# Designing a nanobody against adenosylcobinamide kinase

The target is adenosylcobinamide kinase from Eubacteriales.

Target sequence: MILVTGGAFQGKKEYVIRQFGISTQEMTDGAECSWDELRQCRCLVHFHLFIKRMMEGGEDPSDLCEILMEENPDLIIVTNEVGYGIVPIERFEREYREKCGRICCEIAKEAEEVHRVICGIGQVIKRA

Starting nanobody, numbered sequentially along its chain: EVQLVESGGGLVQAGGSLRLSCVASGIDIEDDFLAWYRQPPGNERDWVATIVGEQIWYADSVKGRFTVSRDNAKNTLYLQMNSLEPEDTATYYCWDLAYDIWGQGTLVTVSS

Computed backbone of the complex, before any changes:
């Protein structure tokens, strides 16, 4: 499992194409994908939005790291950093930021590599 | 409120040592993915080291000279810097991946 993280609009998709030889057709969009697609895809983009969809639908995303390690352990996960800069007023948005951050931390702990991308330039900040 | 605060920076001669601290509040850092970064004057922030659980990784430029540790009882991340070189001059930051939060930084100046 590989985690690619960074701020919005930092060129993470382009980095994944260059670094791992992933085509755009091999990218599954977490904003729209099914559970079956998640379990089988080679690369998942917008992982933070998949988490958000689960929570909006009343599902608990807490076990996502365990599920993916069991069912798709070679997945390349691309996600935005969902920061704590300005604390949202709405309860859902606060819970989402907390849950998303914790799940990404669990994934980063289990991942064999963690890459952080800034302006199209990636740096490996964990290699097992 | 989540906050990271670095301290321990200062002026040191080449070959010297410093220990930096990053104290966290509003979170428990025990299970978090934490990193040290540094920003040399006029340059971009550069990755220094990562700790998650019991696993630690270092940038090649600091390996063997810098050591990361964590004291969970004090909720504090440390960076022990030995054999300092002028190229280590930078503002040092701690970062938490889960919250995407940075401290304000602490300046380290290494004189030749």
């Amino acid at each position: 499992m590989i985690l690619v993280t960074g701020g919005a609009f930092q060129g993470k998709k382009e980095y994944v194409i260059r670094q791992f030889g992933i085509s755009t057709q091999e990218m599954t969009d977490g904003a729209e994908c099914s559970w079956d697609e998640l379990r089988q895809c080679r690369c998942l983009v917008h992982f933070h939005l998949f988490i958000k969809r689960m929570m909006e639908g009343g599902e608990d995303p807490s076990d996502l790291c365990e599920i993916l390690m069991e069912e798709n352990p070679d997945l390349i996960i691309v996600t935005n950093e969902v920061g704590y800069g300005i604390v949202p007023i709405e309860r859902f948005e606060r819970e989402y930021r907390e849950k998303c951050g914790r799940i990404c931390c669990e994934i980063a702990k289990e991942a064999e590599e963690v890459h952080r991308v800034i302006c199209g330039i990636g740096q490996v900040i964990k290699r097992a | 409120e989540v906050q990271l605060v670095e301290s321990g920076g200062g002026l040191v001669q080449a070959g010297g040592s410093l220990r930096l601290s990053c104290v966290a509040s509003g979170i428990d850092i025990e299970d978090d993915f934490l990193a040290w970064y540094r920003q040399p004057p006029g340059n971009e922030r550069d990755w220094v080291a990562t700790i998650v659980g019991e696993q630690i990784w270092y940038a090649d430029s600091v390996k063997g000279r810098f050591t990361v540790s964590r004291d969970n009882a004090k909720n504090t991340l440390y960076l022990q810097m030995n054999s300092l070189e002028p190229e280590d001059t930078a503002t040092y930051y701690c970062w938490d991946l889960a919250y995407d939060i940075w401290g304000q930084g602490t300046l380290v100046t290494v004189s030749s």

All structures and binding effects described here come from computation, not experiment.

## Trp57→Asn

Would Trp57→Asn in CDR2 hurt the binder's hold on the target? No, it is predicted to help.

The tryptophan lies across target Lys126, Arg127 and Ala128. Asparagine covers less, but keeps the Lys126 contact and the hydrogen bond to the Arg127 backbone. Elsewhere, binder Tyr37 gains a hydrogen bond to target Arg116, while binder Trp95 leaves target Ile125. A small polar group may be enough beside this charged end of the target. The variant becomes the incumbent, the best design so far.

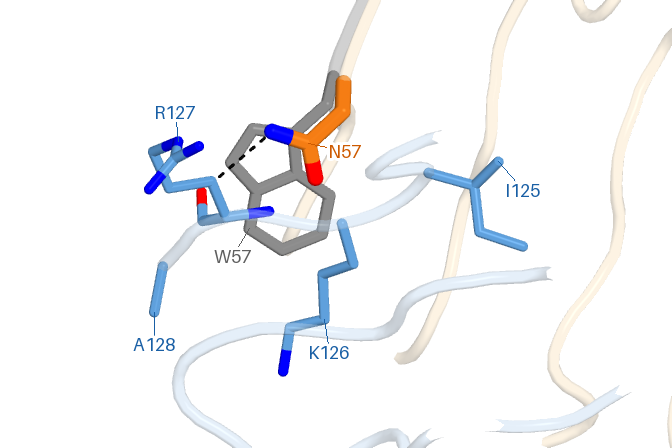
Trp57→Asn beside target Ile125 to Ala128, with the old side chain gray, the new one orange and target residues blue. Here and below, any dashes link polar atoms that lie close in one sampled model; the description keeps to bonds found in a majority of the models.

## Asp100→Gln

Would trading the incumbent for the Asp100→Gln variant improve binding? No, it is a predicted setback.

This CDR3 aspartate sits near the like charge of target Glu81. Glutamine removes that repulsion and touches target Glu81, Gly83 and Tyr84. However, binder Val2 and Tyr99 lose hold of target Tyr84, including Tyr99's backbone hydrogen bond. The longer side chain may unsettle the loop. Asp100 stays.

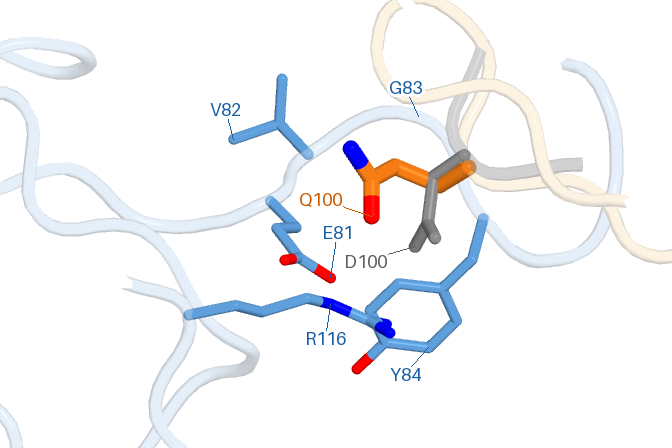
Asp100→Gln with target Glu81, Gly83 and Tyr84.

## Leu97→Val

How does Leu97→Val in CDR3 affect binding? Predicted binding is severely impaired.

Leucine rests against Cys104 and Cys105 on a target helix, whereas valine makes no lasting contact. The shorter side chain probably cannot reach this hydrophobic patch, and small gains elsewhere do not compensate. Leu97 stays.

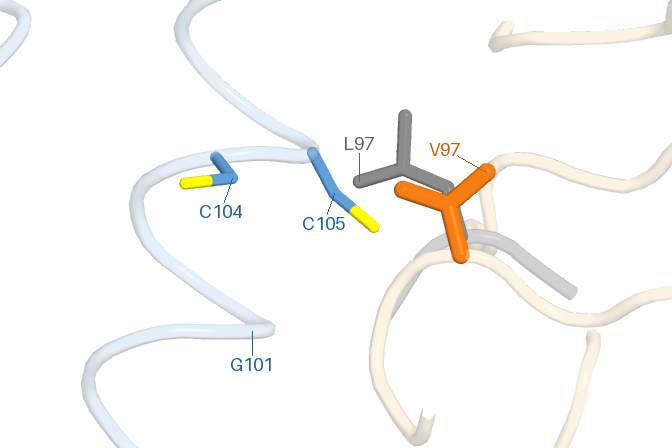
Leu97→Val with target Gly101, Cys104 and Cys105.

## Phe33→Ile, Leu97→Arg and Asp100→Gly

Which way do Phe33→Ile, Leu97→Arg and Asp100→Gly together shift affinity? Sharply downward, by prediction.

No reliable binding arrangement emerges. In the incumbent, CDR1's Phe33 touches target Ala108, Val114, Ile125 and Lys126. Shrinking it, placing a charge by the target cysteines or loosening CDR3 with glycine could each do harm, but their effects cannot be separated. None is kept.

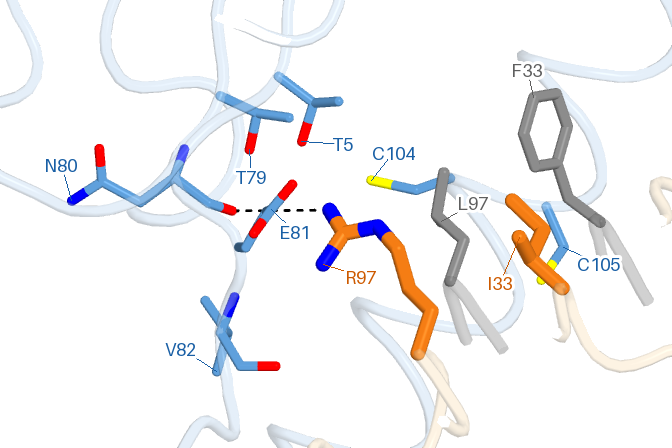
Leu97→Arg and Phe33→Ile with target residues including Glu81, Cys104 and Cys105.

## Ala98→Leu

Would Ala98→Leu in CDR3 weaken binding? Yes, it is predicted to.

Alanine sits against target Gly101, where the helix offers a close approach. Leucine also reaches target Arg102 and Cys105, but the salt bridge from binder Asp32 to target Arg102 breaks. Binder Tyr99 switches its hydrogen bond from target Glu98 to Arg102, and binder Tyr37 loses its bond to target Arg116. The extra bulk seems to disturb these polar pairings, so Ala98 stays.

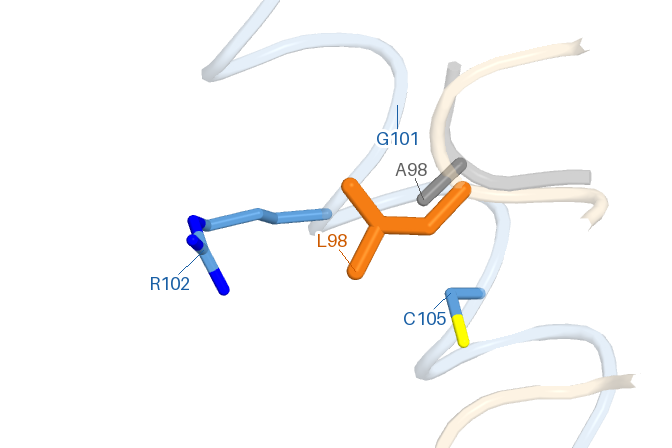
Ala98→Leu with target Gly101, Arg102 and Cys105.

## Val52→Ile

Would the Val52→Ile variant bind better than the incumbent? Yes, it is a predicted improvement.

Both side chains at this CDR2 position lie against target Lys109 and Lys126, whose long carbon stems offer nonpolar surface. Isoleucine's extra carbon may fill the space more snugly. Binder Gln55 also gains a hydrogen bond to the target Lys109 backbone, and binder Trp95 meets target Glu81. Ile52 is carried forward.

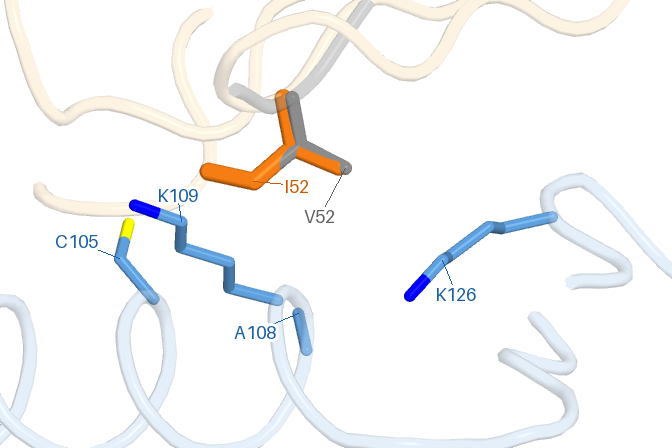
Val52→Ile with target Ala108, Lys109 and Lys126.

## Asp31→Pro, Phe33→Leu and Asp100→Asn

What do Asp31→Pro, Phe33→Leu and Asp100→Asn do to binding? Together they are predicted to improve it.

In CDR1, Asp31 only grazes target Cys105, while proline settles against target Arg102. Leu33 keeps target Val114 and Ile125 but gives up Ala108 and Lys126. In CDR3, Asn100 replaces the repulsion from target Glu81 with a hydrogen bond to its backbone, without glutamine's added length.

Binder Tyr37 and Thr50 gain packing against target Arg116 and Ile125 respectively, although Gln55's new bond is lost. No single substitution can take the credit, and all three enter the incumbent.

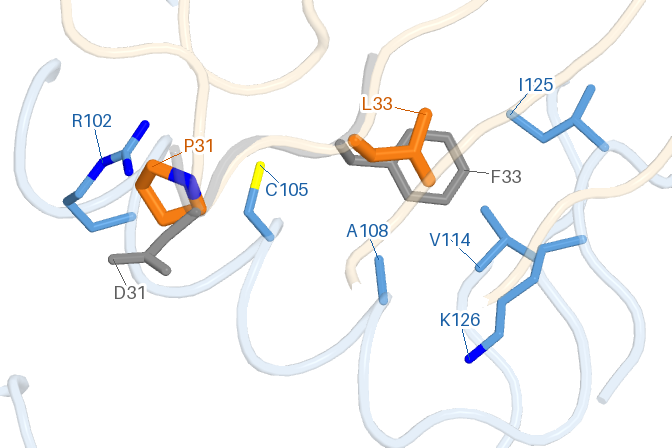
Phe33→Leu and Asp31→Pro with target Arg102, Val114 and Ile125.

## Ile52→Thr, Trp95→Phe and Tyr99→Trp

In which direction do Ile52→Thr, Trp95→Phe and Tyr99→Trp move affinity? It is expected to fall steeply.

The complex cannot be modelled with confidence. Threonine offers less nonpolar surface to target Ala108, Lys109 and Lys126. In CDR3, phenylalanine shrinks the ring that touches target Glu81 and Arg116, and tryptophan enlarges the one beside target Glu98. Any of these might matter, and the set is dropped.

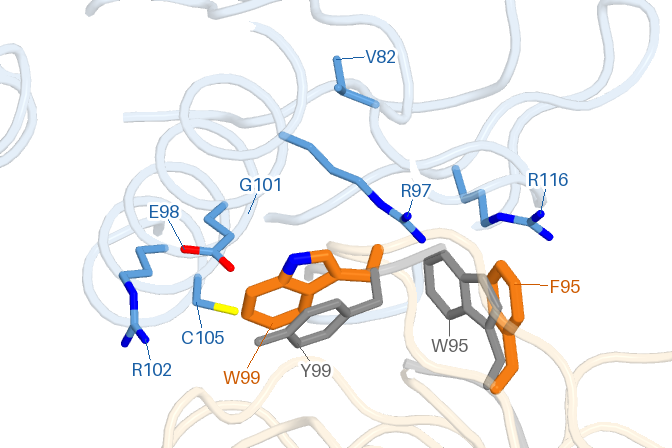
Tyr99→Trp and Trp95→Phe with target Glu98, Arg102 and Arg116.

## Asp32→Glu, Thr50→Ile and Ile101→Lys

Would Asp32→Glu, Thr50→Ile and Ile101→Lys harm binding? Yes, the prediction is much worse.

There is no trustworthy placement from which to read new contacts. Glutamate lengthens the CDR1 side chain that forms a salt bridge with target Arg102. Isoleucine removes the hydroxyl of CDR2's Thr50, which hydrogen bonds to the target Ile125 backbone. Lysine adds charge where CDR3 only brushes target Tyr84. The cause is unresolved, and the incumbent stands.

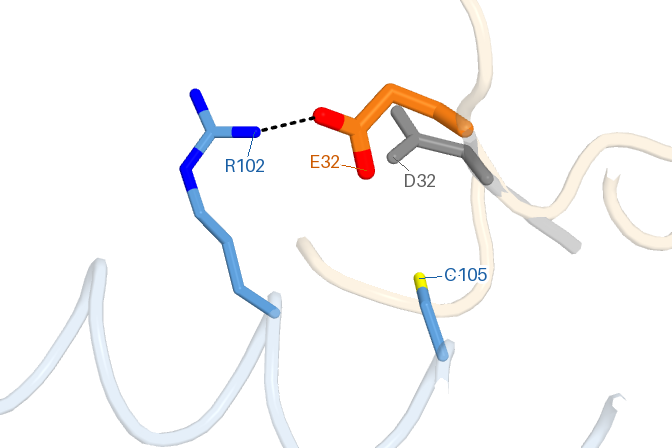
Asp32→Glu with target Arg102 and Cys105.

## Tyr99→Phe

Would switching to the Tyr99→Phe variant be an advance? No, it is predicted to be a sideways move.

Phenylalanine loses the hydrogen bond to target Glu98, but still lies against that residue and also meets target Arg102. Binder Asp32 picks up target Cys105. The hydroxyl therefore seems dispensable while the ring remains. Tyr99 stays.

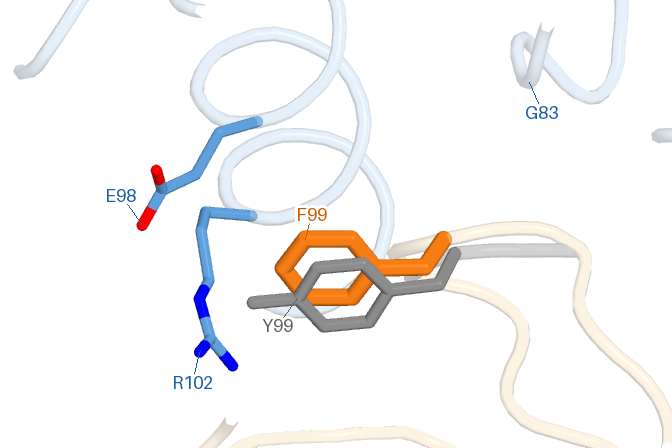
Tyr99→Phe with target Gly83, Glu98 and Arg102.

## Leu97→Phe

How does binding respond to Leu97→Phe? It is predicted to be essentially unchanged.

Leucine now touches target Glu81 and Cys105, and the ring extends this to target Leu3, Thr5 and Cys104. Meanwhile, binder Asp32 loses its salt bridge and binder Leu33 leaves target Val114 and Ile125. The site appears to accept a larger hydrophobic group, but at an offsetting cost in CDR1. Leu97 is retained.

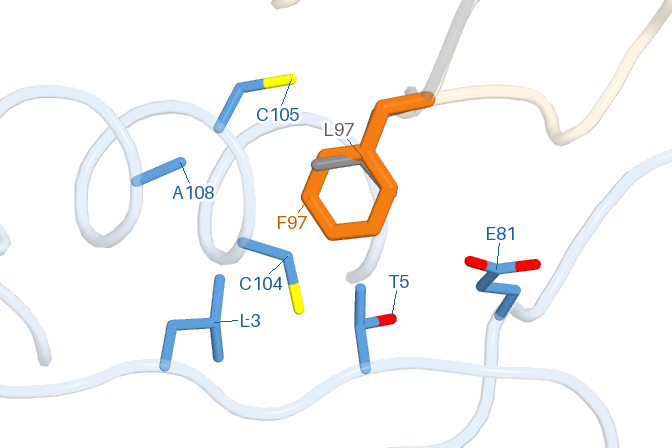
Leu97→Phe with target Leu3, Thr5, Glu81, Cys104 and Cys105.

## Thr50→Val

Which way does Thr50→Val shift affinity? Predicted affinity drops sharply.

Valine has nearly threonine's shape and still touches target Ile125, but cannot hydrogen bond to its backbone. Binder Leu33 also loses target Val114 and Ile125, and binder Ile52 loses target Lys126. New hydrogen bonds from binder Asp46 and Gln55 do not make up the difference. The hydroxyl probably anchors CDR2 to this target strand, and Thr50 stays.

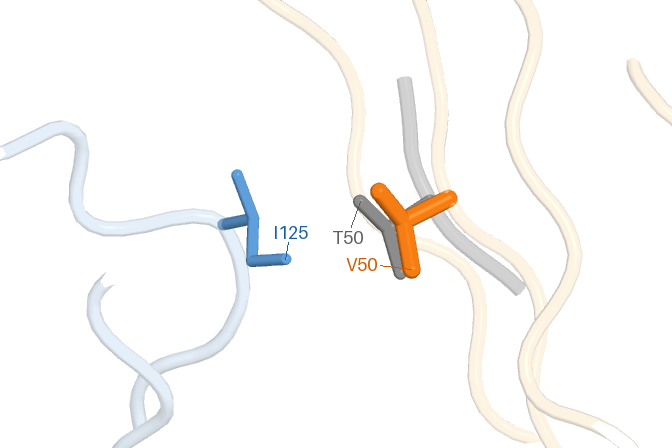
Thr50→Val with target Ile125.

## Leu33→Ile, Thr50→Tyr and Leu97→Ile

Would Leu33→Ile, Thr50→Tyr and Leu97→Ile loosen the binder's grip? Yes, they are predicted to weaken it greatly.

No dependable complex is found. The isoleucines branch closer to the backbone than the leucines that meet target Val114, Ile125 and Cys105, and tyrosine carries its hydroxyl much farther out than threonine. Losing the Thr50 bond could be sufficient, but this variant does not isolate it. All three are discarded.

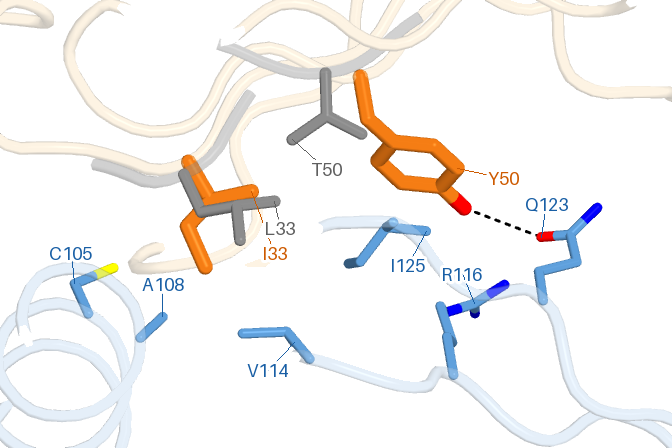
Leu33→Ile and Thr50→Tyr with target Val114, Arg116, Gln123 and Ile125.

## Thr50→Lys

Would the Thr50→Lys variant improve on the incumbent? No, it is a major predicted setback.

This substitution alone leaves the binder without a convincing position on the target. Lysine can donate hydrogen bonds, but is probably too long and too charged for threonine's place against target Ile125. Thr50 remains.

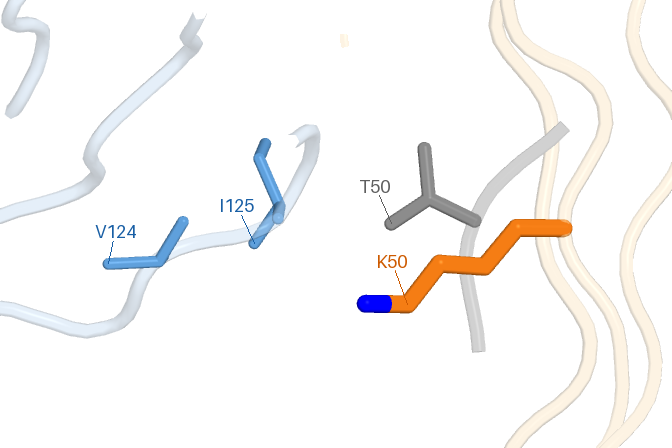
Thr50→Lys with target Val124 and Ile125.

## Leu33→Met, Asn57→Glu and Tyr99→Asp

What happens to binding with Leu33→Met, Asn57→Glu and Tyr99→Asp? It is predicted to be heavily impaired.

Met33 keeps target Val114 and trades Ile125 for Ala108 and Lys126. Glu57 exchanges the hydrogen bond to the target Arg127 backbone for a salt bridge with that residue. Asp99 loses target Glu98 and merely skims Val82 to Tyr84. Replacing a ring with an acid near a glutamate is a plausible culprit, though untested alone. The incumbent holds.

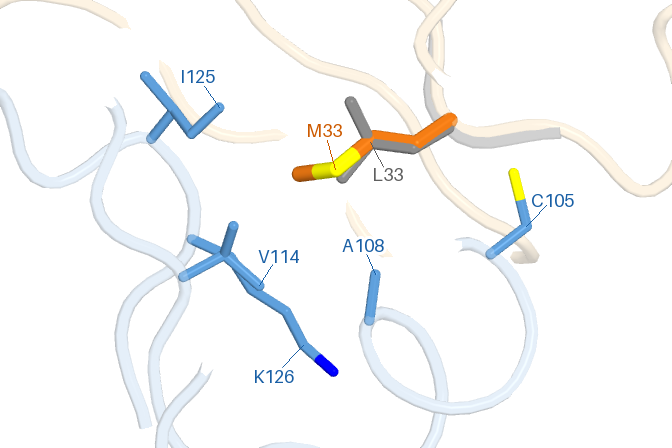
Leu33→Met with target Ala108, Val114, Ile125 and Lys126.

## Gln55→Lys

In which direction does Gln55→Lys in CDR2 move affinity? Neither, as predicted affinity stays about level.

Glutamine hydrogen bonds to target Lys126. Lysine instead lies along target Lys126 and Ala128, bonding to the Ala128 backbone. One polar contact seems to stand in for another, and Gln55 stays.

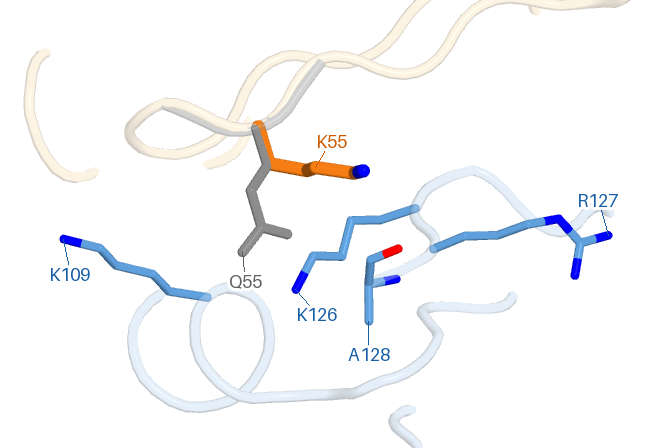
Gln55→Lys with target Lys126, Arg127 and Ala128.

## Gln55→Asp, Tyr99→Ser and Asn100→Tyr

Would Gln55→Asp, Tyr99→Ser and Asn100→Tyr hurt binding? Yes, the predicted loss is large.

Asp55 forms a salt bridge with target Lys126, but CDR3 gives up several contacts. Ser99 loses target Glu98 and only grazes Gly83. Tyr100 touches target Glu81 and Gly83 without asparagine's backbone hydrogen bond, and binder Ala98 leaves target Gly101. These losses may outweigh the charge pair, though individual contributions are unknown. None is kept.

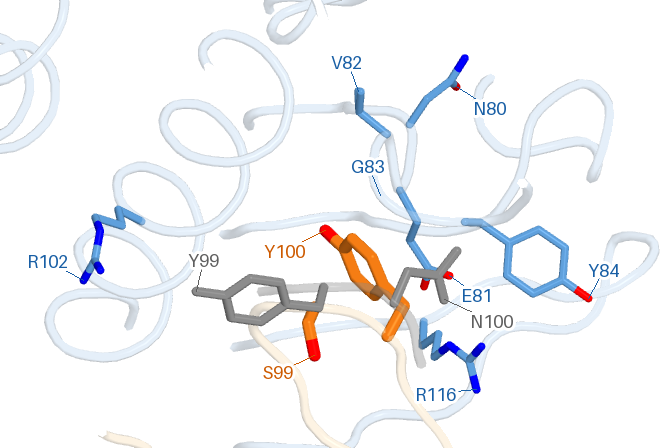
Asn100→Tyr and Tyr99→Ser with target Glu81, Gly83 and Tyr84.

## Pro31→Lys

Would replacing the incumbent with the Pro31→Lys variant help? No, it is predicted to make no real difference.

Lysine gives up proline's contact with target Arg102 and only brushes target Cys105. That contact thus appears to contribute little. Pro31 stays.

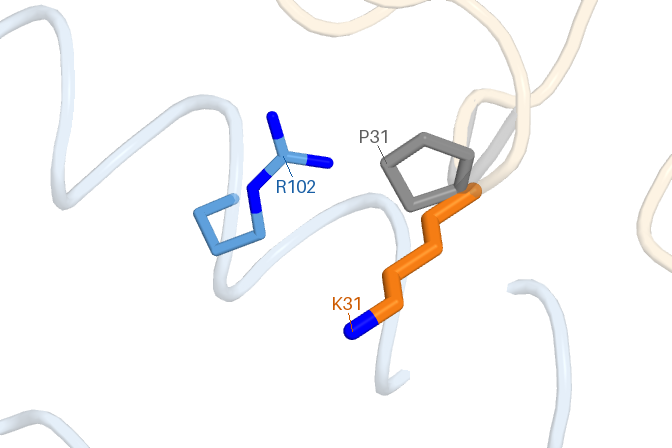
Pro31→Lys with target Arg102.

## The resulting design

The best design carries Asp31→Pro, Phe33→Leu, Val52→Ile, Trp57→Asn and Asp100→Asn. It is predicted to bind far better than the starting nanobody, and its interface is modelled with confidence.

Final sequence: EVQLVESGGGLVQAGGSLRLSCVASGIDIEPDLLAWYRQPPGNERDWVATIIGEQINYADSVKGRFTVSRDNAKNTLYLQMNSLEPEDTATYYCWDLAYNIWGQGTLVTVSS

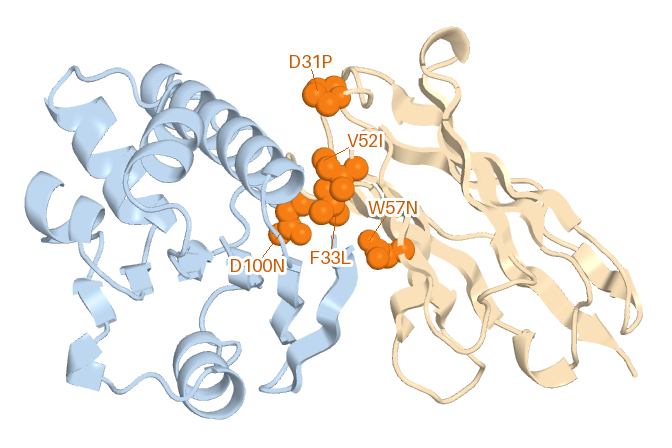
The whole final complex, with the target pale blue, the binder pale orange and side chains that differ from the start as orange spheres.

## What this target wants from a binder

Along the target's C-terminal strand, the predictions favor threonine at binder position 50, bonded to the target Ile125 backbone. Around it they favor hydrophobic Leu33 and Ile52, with a small polar Asn57 reaching the target Arg127 backbone. Binder Trp47 covers target Gln123 and Ile125, while binder Tyr37, Trp95 and Trp102 meet target Arg116, although none of these four was varied alone.

On the target helix, they favor a hydrophobic side chain with enough reach at binder position 97, either leucine or phenylalanine, and a small alanine at 98. Tyrosine or phenylalanine serves at 99, and binder Asp32 pairs with target Arg102. Near target Glu81, the best design places a short, neutral asparagine at binder position 100, a choice tested only in combination. Binder positions 31 and 55 each tolerate lysine.

The predictions disfavor replacing Thr50, shortening position 97, adding bulk at 98 and putting glutamine at 100. Variants lacking a ring at 99 also fare badly, though always alongside other substitutions. Extra contacts or a new salt bridge bring no predicted gain in variants that give up established interactions around them.